# Editing a minibinder against a universal stress protein

The target is a universal stress protein family protein.

Target sequence: MSGTIVVGYIPSPEGVAAFERAKNEAVLRAESLVVVNSGESGNFAKPSFAKAQDLEAIESELTEAGLKHEVVQPTTNGTPAEEILRVVADRDADLLVIGLRRRSPVGKLFMGSTAQQLLLDAPCSVLAVKAPERT

Starting binder: DDAVEEVSTNVPSDPGLLIVVERVNHDDFDDLKGLDPGDLDEIARRLRRRRRKFARRFGVPGWDLDVHVLNLDPNDPNDLALIFVFDKD

In silico complex, binder last:
């Protein structure tokens, strides 16, 4: 039975790392991949909200990888965690992939409130990916 | 006992990263003795200072540790979630 992986994506080192790992997991598991890009409530100018060109590149990559996929960019008033959790539930995902950012390019990993909520509340397994050091 | 299984979960992660989530009652966790359950920052600091103990307990000796502490129930200050983040560097 084919399953579904959800990944939380933002155009940042941690978001890219999470996406790449989720893509590889989807290939290994022969599962569908749902990429969720959720901006902060009501603020779509922030860097975390991906541009259409970024999403088109992601869709092209997933097509080239031969993956059944979907890209979702919720624009509702929910927090990023709430929107990601909704997608996980709606798609019956069996894995959620998230990225952990760093406090600075060479700093320790930092777990923000979005990641904390996802770890505590996700109804499926969560796979955490660390952002690479930038040195 | 199901209580042990209910309060500790290993999160799958990258090689070189281990995340463990434990749900604990402050009064039952020996590492928290003498600490105010409402002082989440001090609890986190205590647990980080014991990084070698926890790294050995979770099978990752020598790994770096960060800890996040959350109160799970505003009506029960002893009801805590501990998120251990180990990084191999």
């Amino acid at each position: 039975m084919s399953g579904t992986i959800v990944v939380g994506y933002i155009p940042s080192p941690e978001g890219v790392a999470a996406f790449e790992r989720a893509k590889n997991e989807a290939v290994l598991r022969a599962e569908s991949l749902v990429v969720v890009n959720s901006g902060e409530s009501g603020n779509f100018a922030k860097p975390s909200f991906a541009k259409a060109q970024d999403l088109e590149a992601i869709e092209s990559e997933l097509t080239e990888a031969g993956l059944k996929h979907e890209v979702v960019q919720p624009t509702t008033n929910g927090t990023p965690a709430e929107e990601i959790l909704r997608v996980v539930a709606d798609r019956d995902a069996d894995l959620l992939v998230i990225g952990l950012r760093r406090r600075s390019p060479v700093g320790k990993l930092f777990m923000g409130s979005t990641a904390q909520q996802l770890l505590l509340d996700a109804p499926c397994s969560v796979l955490a990916v660390k952002a690479p050091e930038r040195t | 006992d199901d209580a042990v299984e209910e309060v500790s979960t290993n999160v799958p992660s990258d090689p070189g990263l281990l995340i463990v989530v434990e749900r604990v009652n402050h009064d039952d966790f020996d590492d928290l003795k003498g600490l105010d359950p409402g002082d989440l920052d001090e609890i986190a600091r205590r647990l980080r200072r014991r990084r070698r103990k926890f790294a050995r307990r979770f099978g990752v000796p020598g790994w770096d540790l960060d800890v996040h502490v959350l109160n799970l129930d505003p009506n029960d200050p002893n009801d805590l979630a501990l998120i251990f983040v180990f990084d191999k560097d």

All structures and binding effects here are computed, and would take experiments to confirm.

## L17Q and I19V

Together, L17Q and I19V are predicted to weaken binding greatly. On the binder's first strand, L17 rests against target L100, A128, V129 and K130, while I19 grazes nearby hydrophobic residues. The mutant has no reliable pose, perhaps because a polar amide and a shorter side chain cover this greasy patch poorly. The starting design remains the incumbent.

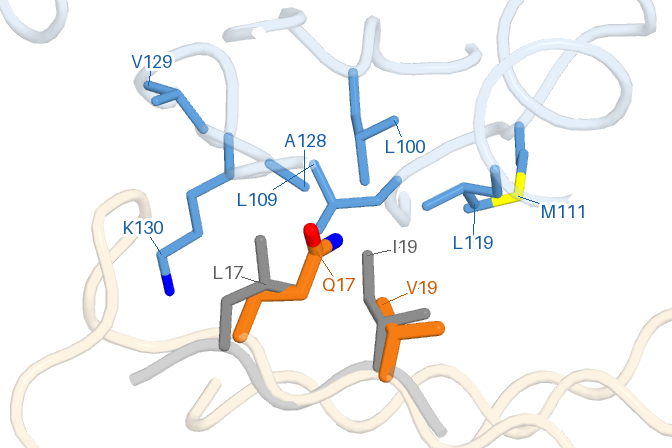
L17Q and I19V, overlaid on the earlier pose, with old side chains gray, new ones orange and target residues, including L100, M111 and A128, blue. Each close-up shows one of several predicted models, with close polar atoms joined by dashes; the description keeps to bonds found in a majority of the models.

## H68D

H68D is computed to be unfavorable. The histidine, on the binder's second strand, lies against target M111, and with aspartate there the model finds no convincing complex. A small, charged group is probably a poor partner for methionine.

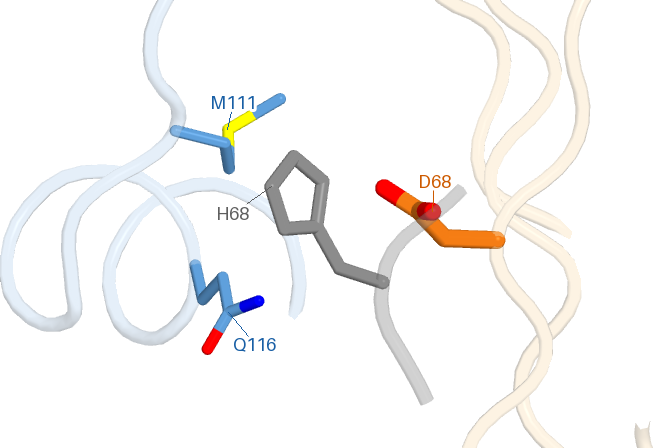
H68D beside target M111 and Q116.

## V11W and D64Y

The V11W and D64Y mutant is predicted to bind about as well as the incumbent, which stays. Binder loop position 11 trades target L119 and V126 for R29, L95, S125 and L127, while position 64 loses its salt bridge to target K108. The effects may cancel, or both may be small.

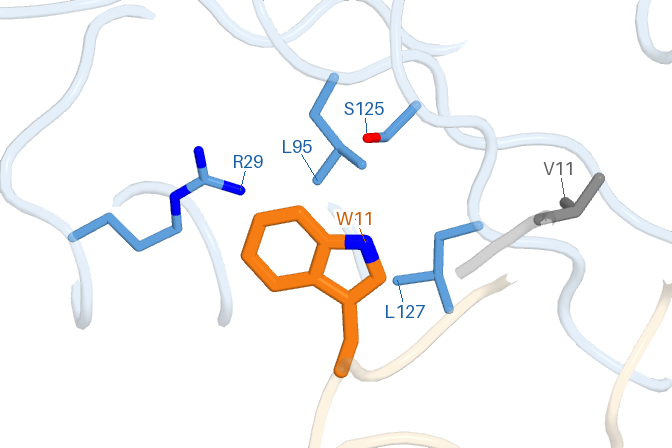
V11W near target R29, L95, S125 and L127, with the old binder overlaid on the new pose.

## G16E and H68K

With G16E and H68K, the design is less likely to bind, by the model. In the incumbent, the G16 backbone hydrogen-bonds to target K130 and H68 touches target M111. Losing glycine's flexibility or histidine's ring could matter, but the mutant's placement is too uncertain to say.

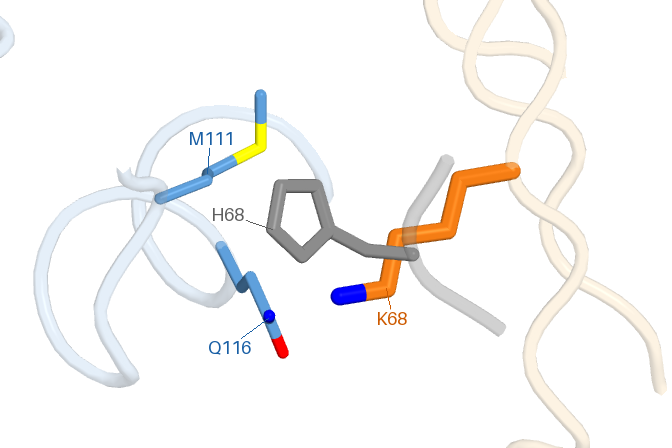
H68K beside target M111 and Q116.

## V85A and D87N

V85A with D87N is predicted to be harmful. On the binder's third strand, V85 meets target M111, and D87 touches target L109 and pairs with K130. No dependable pose emerges, plausibly because alanine offers less hydrophobic surface and asparagine cannot form a salt bridge.

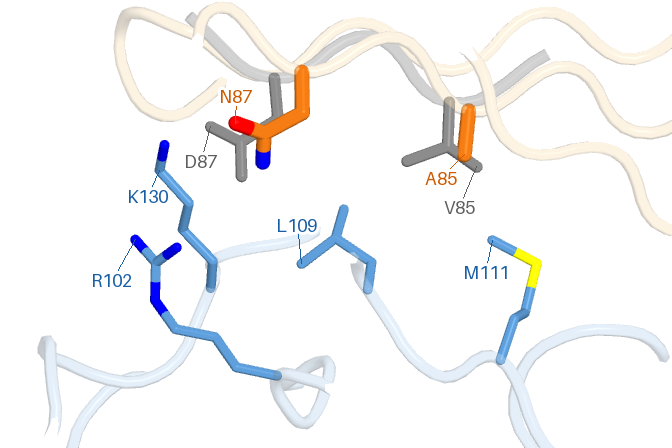
V85A and D87N among target R102, L109, M111 and K130.

## P12V and L70N

P12V and L70N are predicted to strengthen binding, and this mutant becomes the incumbent. Binder V12 keeps the backbone hydrogen bond to target A128, adds one to V126 and leans on L127. Unlike proline, valine has a backbone NH, which may help it pair with this target strand. Binder N70 hydrogen-bonds to target Q116, which leucine only pressed against, and reaches L120 on the same helix. Either edit could supply the gain.

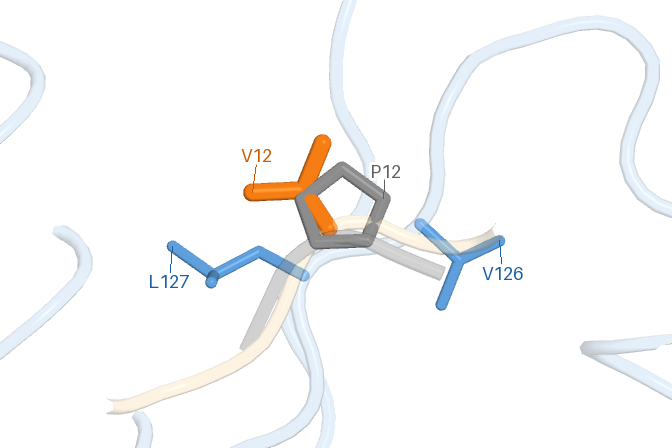
P12V alongside target V126 and L127.

## L72F and V85P

The mutant carrying L72F and V85P is predicted to bind far more weakly. Binder L72 has no lasting target contact, whereas V85 sits against target M111. Proline tends to disrupt strands, making it the likelier cause, though there is no trustworthy pose to check.

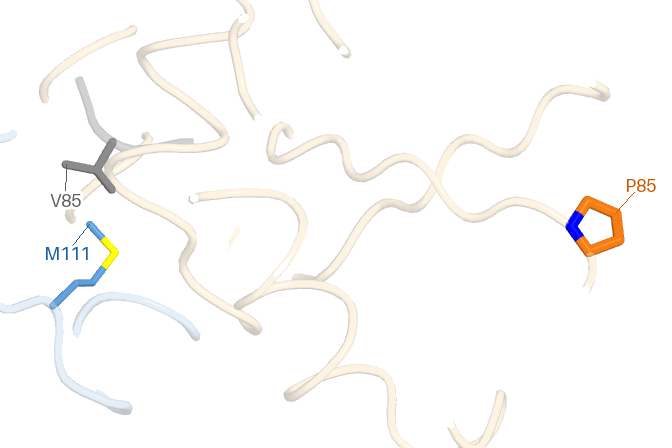
V85P near target M111, overlaid on the earlier pose.

## L17K

L17K alone is computed to be strongly unfavorable. The binder's leucine nestles among target L100, A128 and K130, and the lysine mutant cannot be placed with confidence. Burying a positive charge in hydrophobic surroundings, beside another lysine, is probably costly.

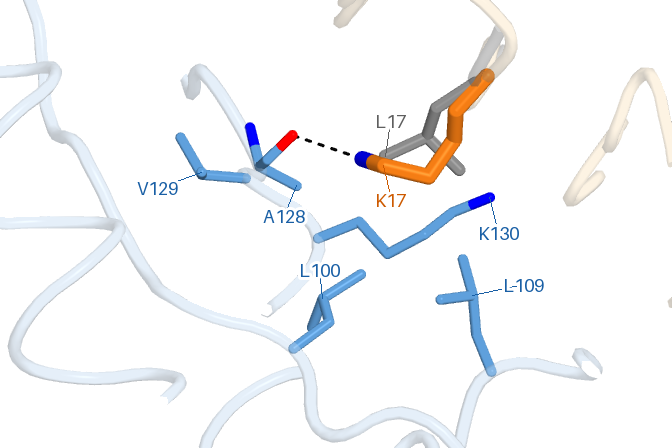
L17K among target L100, L109, A128, V129 and K130.

## S13Q and G16E

Combining S13Q with G16E is predicted to weaken binding. Binder E16 gains a salt bridge to target K130, and position 13 stays peripheral. However, binder V12 and D14 lose their backbone bonds to target A128, and V11 leaves target L119. The new charge pair may not repay the disturbance to the loop.

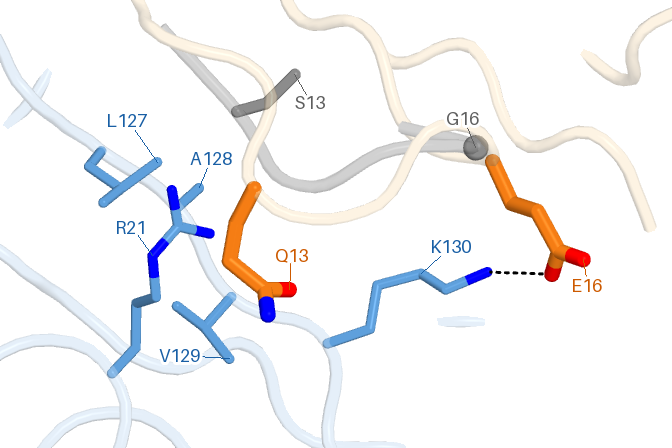
S13Q and G16E near target R21, L127, A128 and K130.

## V11W and V12P

V11W and V12P make binding less likely, by the model. Restoring proline removes the binder's backbone bonds from position 12 to target V126 and A128, while W11 gives up target L119 and merely brushes L127. Since V11W was tolerated in an earlier pairing, the lost backbone bonds are the more plausible cause.

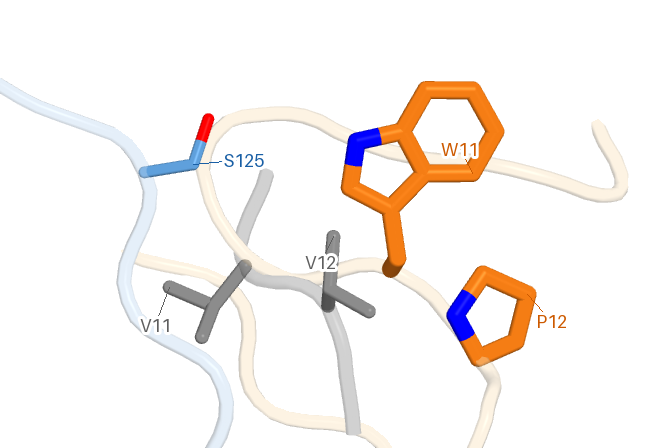
V11W and V12P near target S125, with the old binder overlaid on the new pose.

## V21L and I83T

V21L plus I83T is predicted to be very harmful. Binder V21 only skims target L119 and L120, but I83 spans target M111, Q116 and L120. Smaller, polar threonine may fill that space badly, or leucine may crowd the target helix. The mutant yields no credible complex to distinguish these.

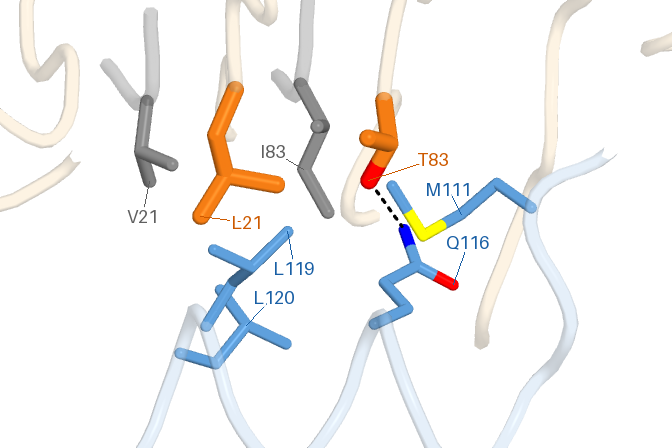
V21L and I83T facing target M111, Q116, L119 and L120.

## V12W and L17E

With V12W and L17E, predicted binding is much weaker. The incumbent's V12 pairs with the target strand, and its L17 covers target L100 and A128. The mutant has no settled pose. Charge at position 17 is again a suspect, although the bulky tryptophan may contribute.

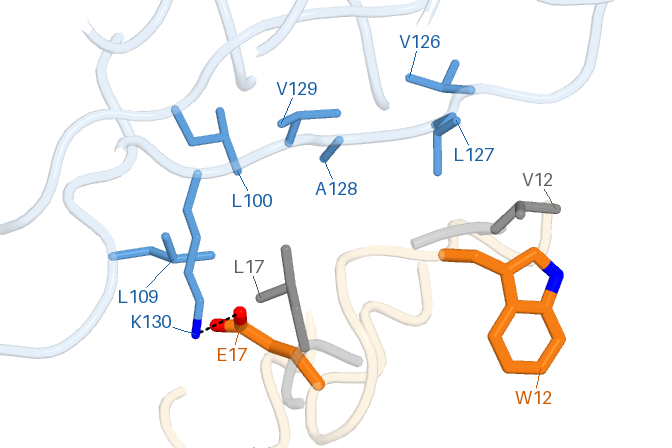
V12W and L17E near target L100, V126, L127, A128 and K130.

## V7I

V7I is predicted to be harmless, with no clear benefit, and is not kept. Neither side chain at this binder loop position holds a target contact. A salt bridge appears between binder D89 and target K130, to little apparent effect.

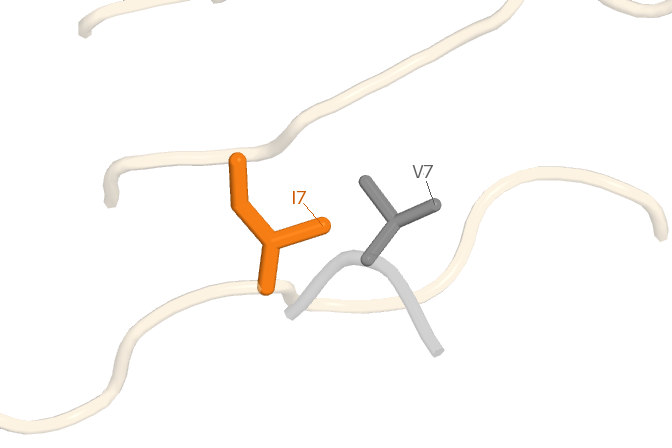
V7I, with no target residue close enough to draw.

## V85L

The V85L mutant is predicted to bind more tightly and takes over as incumbent. Leucine retains target M111 and extends to L109, while binder I19 also settles against M111. As the only edit, it earns the credit, probably because a longer nonpolar side chain fits this hydrophobic target loop more fully.

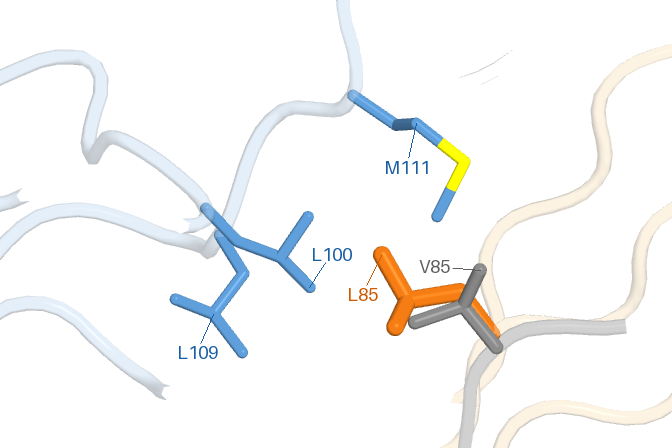
V85L beside target L100, L109 and M111.

## L17Y and N70I

L17Y and N70I are computed to be highly unfavorable together. Binder Y17 hydrogen-bonds to the backbone of target A128 and V129 and touches L109, but loses L100. Binder I70 still contacts target Q116 and L120, without the hydrogen bond, and binder D14 loses its backbone bond to target A128. The ring may be too large here, though the loss at position 70 could also matter.

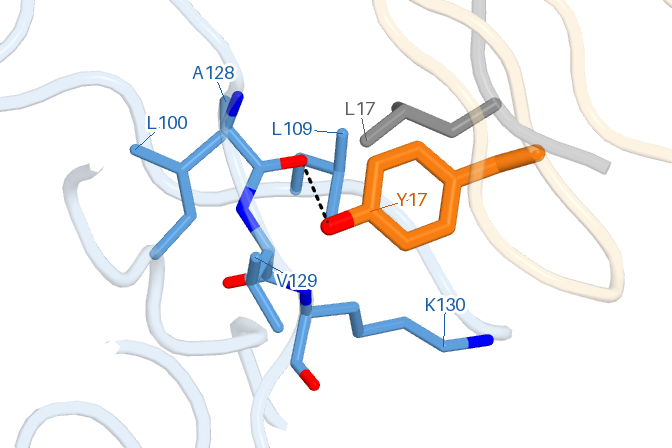
L17Y among target L100, L109, A128, V129 and K130.

## S13D and L18K

S13D with L18K is predicted to be helpful, and both edits carry forward. The contacts do not explain why. Binder D13 hardly reaches target L127 and K18 has no stable target partner. The binder's loop even loses its packing against target L119 and its backbone bonds to A128.

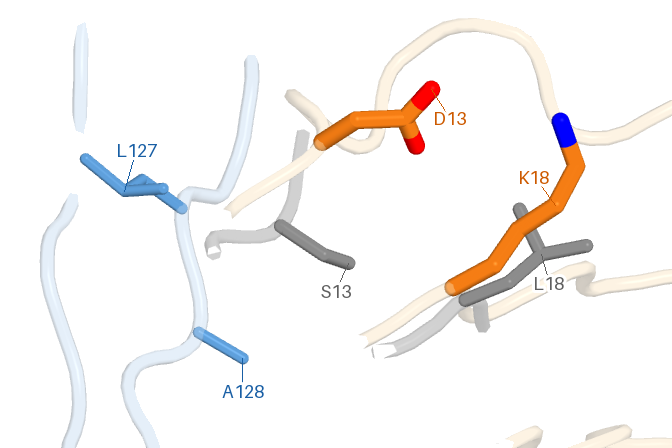
S13D and L18K near target L127 and A128.

## V11A and V21I

The V11A and V21I mutant is predicted to bind more weakly. Binder I21 makes firmer contact with target L119, but A11 loses valine's light touch on target L119 and V126. That touch may be useful, or extra bulk at position 21 may be unwelcome.

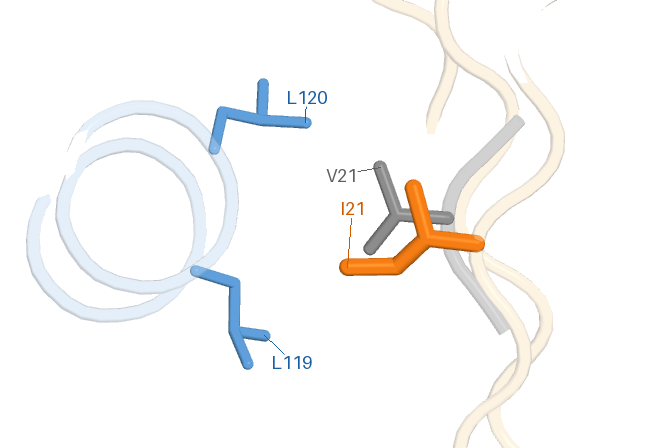
V21I facing target L119 and L120.

## D14E and L85M

D14E and L85M are computed to be favorable, giving a new incumbent. Binder E14 preserves the salt bridge to target R21 and adds packing against L127. Binder M85 reaches both target L109 and M111, where leucine by now held only M111, and V11 regains target L119. Longer, flexible side chains of similar chemistry may fit better, though their shares cannot be separated.

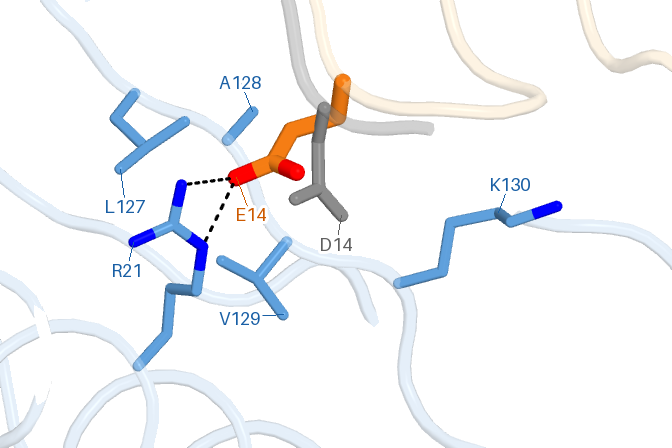
D14E near target R21, L127, A128, V129 and K130.

## D64N and D66H

D64N and D66H are predicted to weaken binding, so the incumbent stands. Binder N64 loses the salt bridge to target K108, position 66 shifts its glancing contact from target R103 to K108 and L109, and binder G16 loses its bond to target K130. Removing both acids near this basic loop may be the problem, since losing D64 was tolerated alongside V11W.

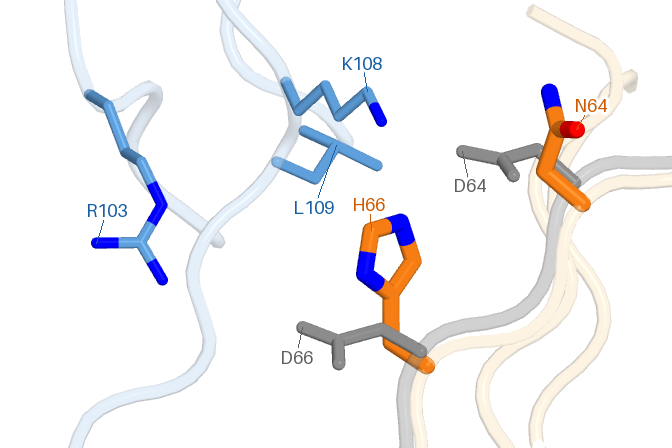
D64N and D66H near target R103, K108 and L109.

## The resulting design

The best design carries P12V, S13D, D14E, L18K, L70N and V85M. It is predicted to bind far more tightly than the start, with a confidently modelled interface.

Final binder: DDAVEEVSTNVVDEPGLKIVVERVNHDDFDDLKGLDPGDLDEIARRLRRRRRKFARRFGVPGWDLDVHVNNLDPNDPNDLALIFMFDKD

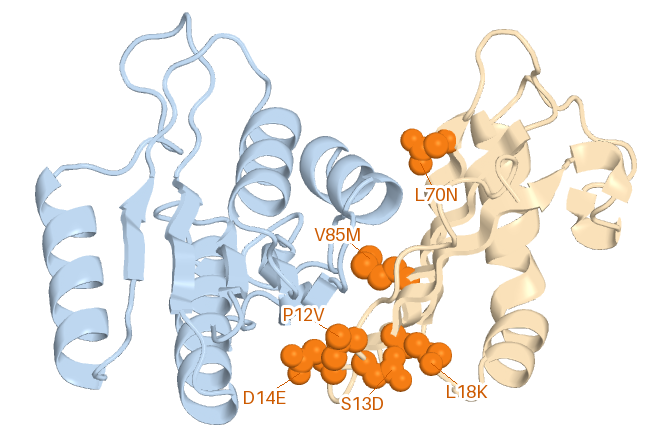
The final complex, with the target pale blue, the binder pale orange and the changed side chains as orange spheres.

## What this target wants

The predictions favor a binder loop that pairs with the target's exposed strand. Binder N10 and V12 make backbone bonds to target V126, and G16 to target K130. The hydrophobic center suits leucine at binder position 17, against target L100 and A128, and isoleucines at 19 and 83, against target M111. Position 85 favors leucine or methionine, long enough to reach target L109.

Around that center, the favored design places H68 and N70 to hydrogen-bond with target Q116, and acids at 14, 64 and 87 opposite target R21, K108 and K130.

The clearest things to avoid are lysine at binder position 17 and aspartate at 68. Paired edits argue, less directly, against other polar or bulky replacements for L17, proline at 12 or 85, glutamate at 16, smaller side chains at 83 or 85, and removing the acids that face the target's basic residues.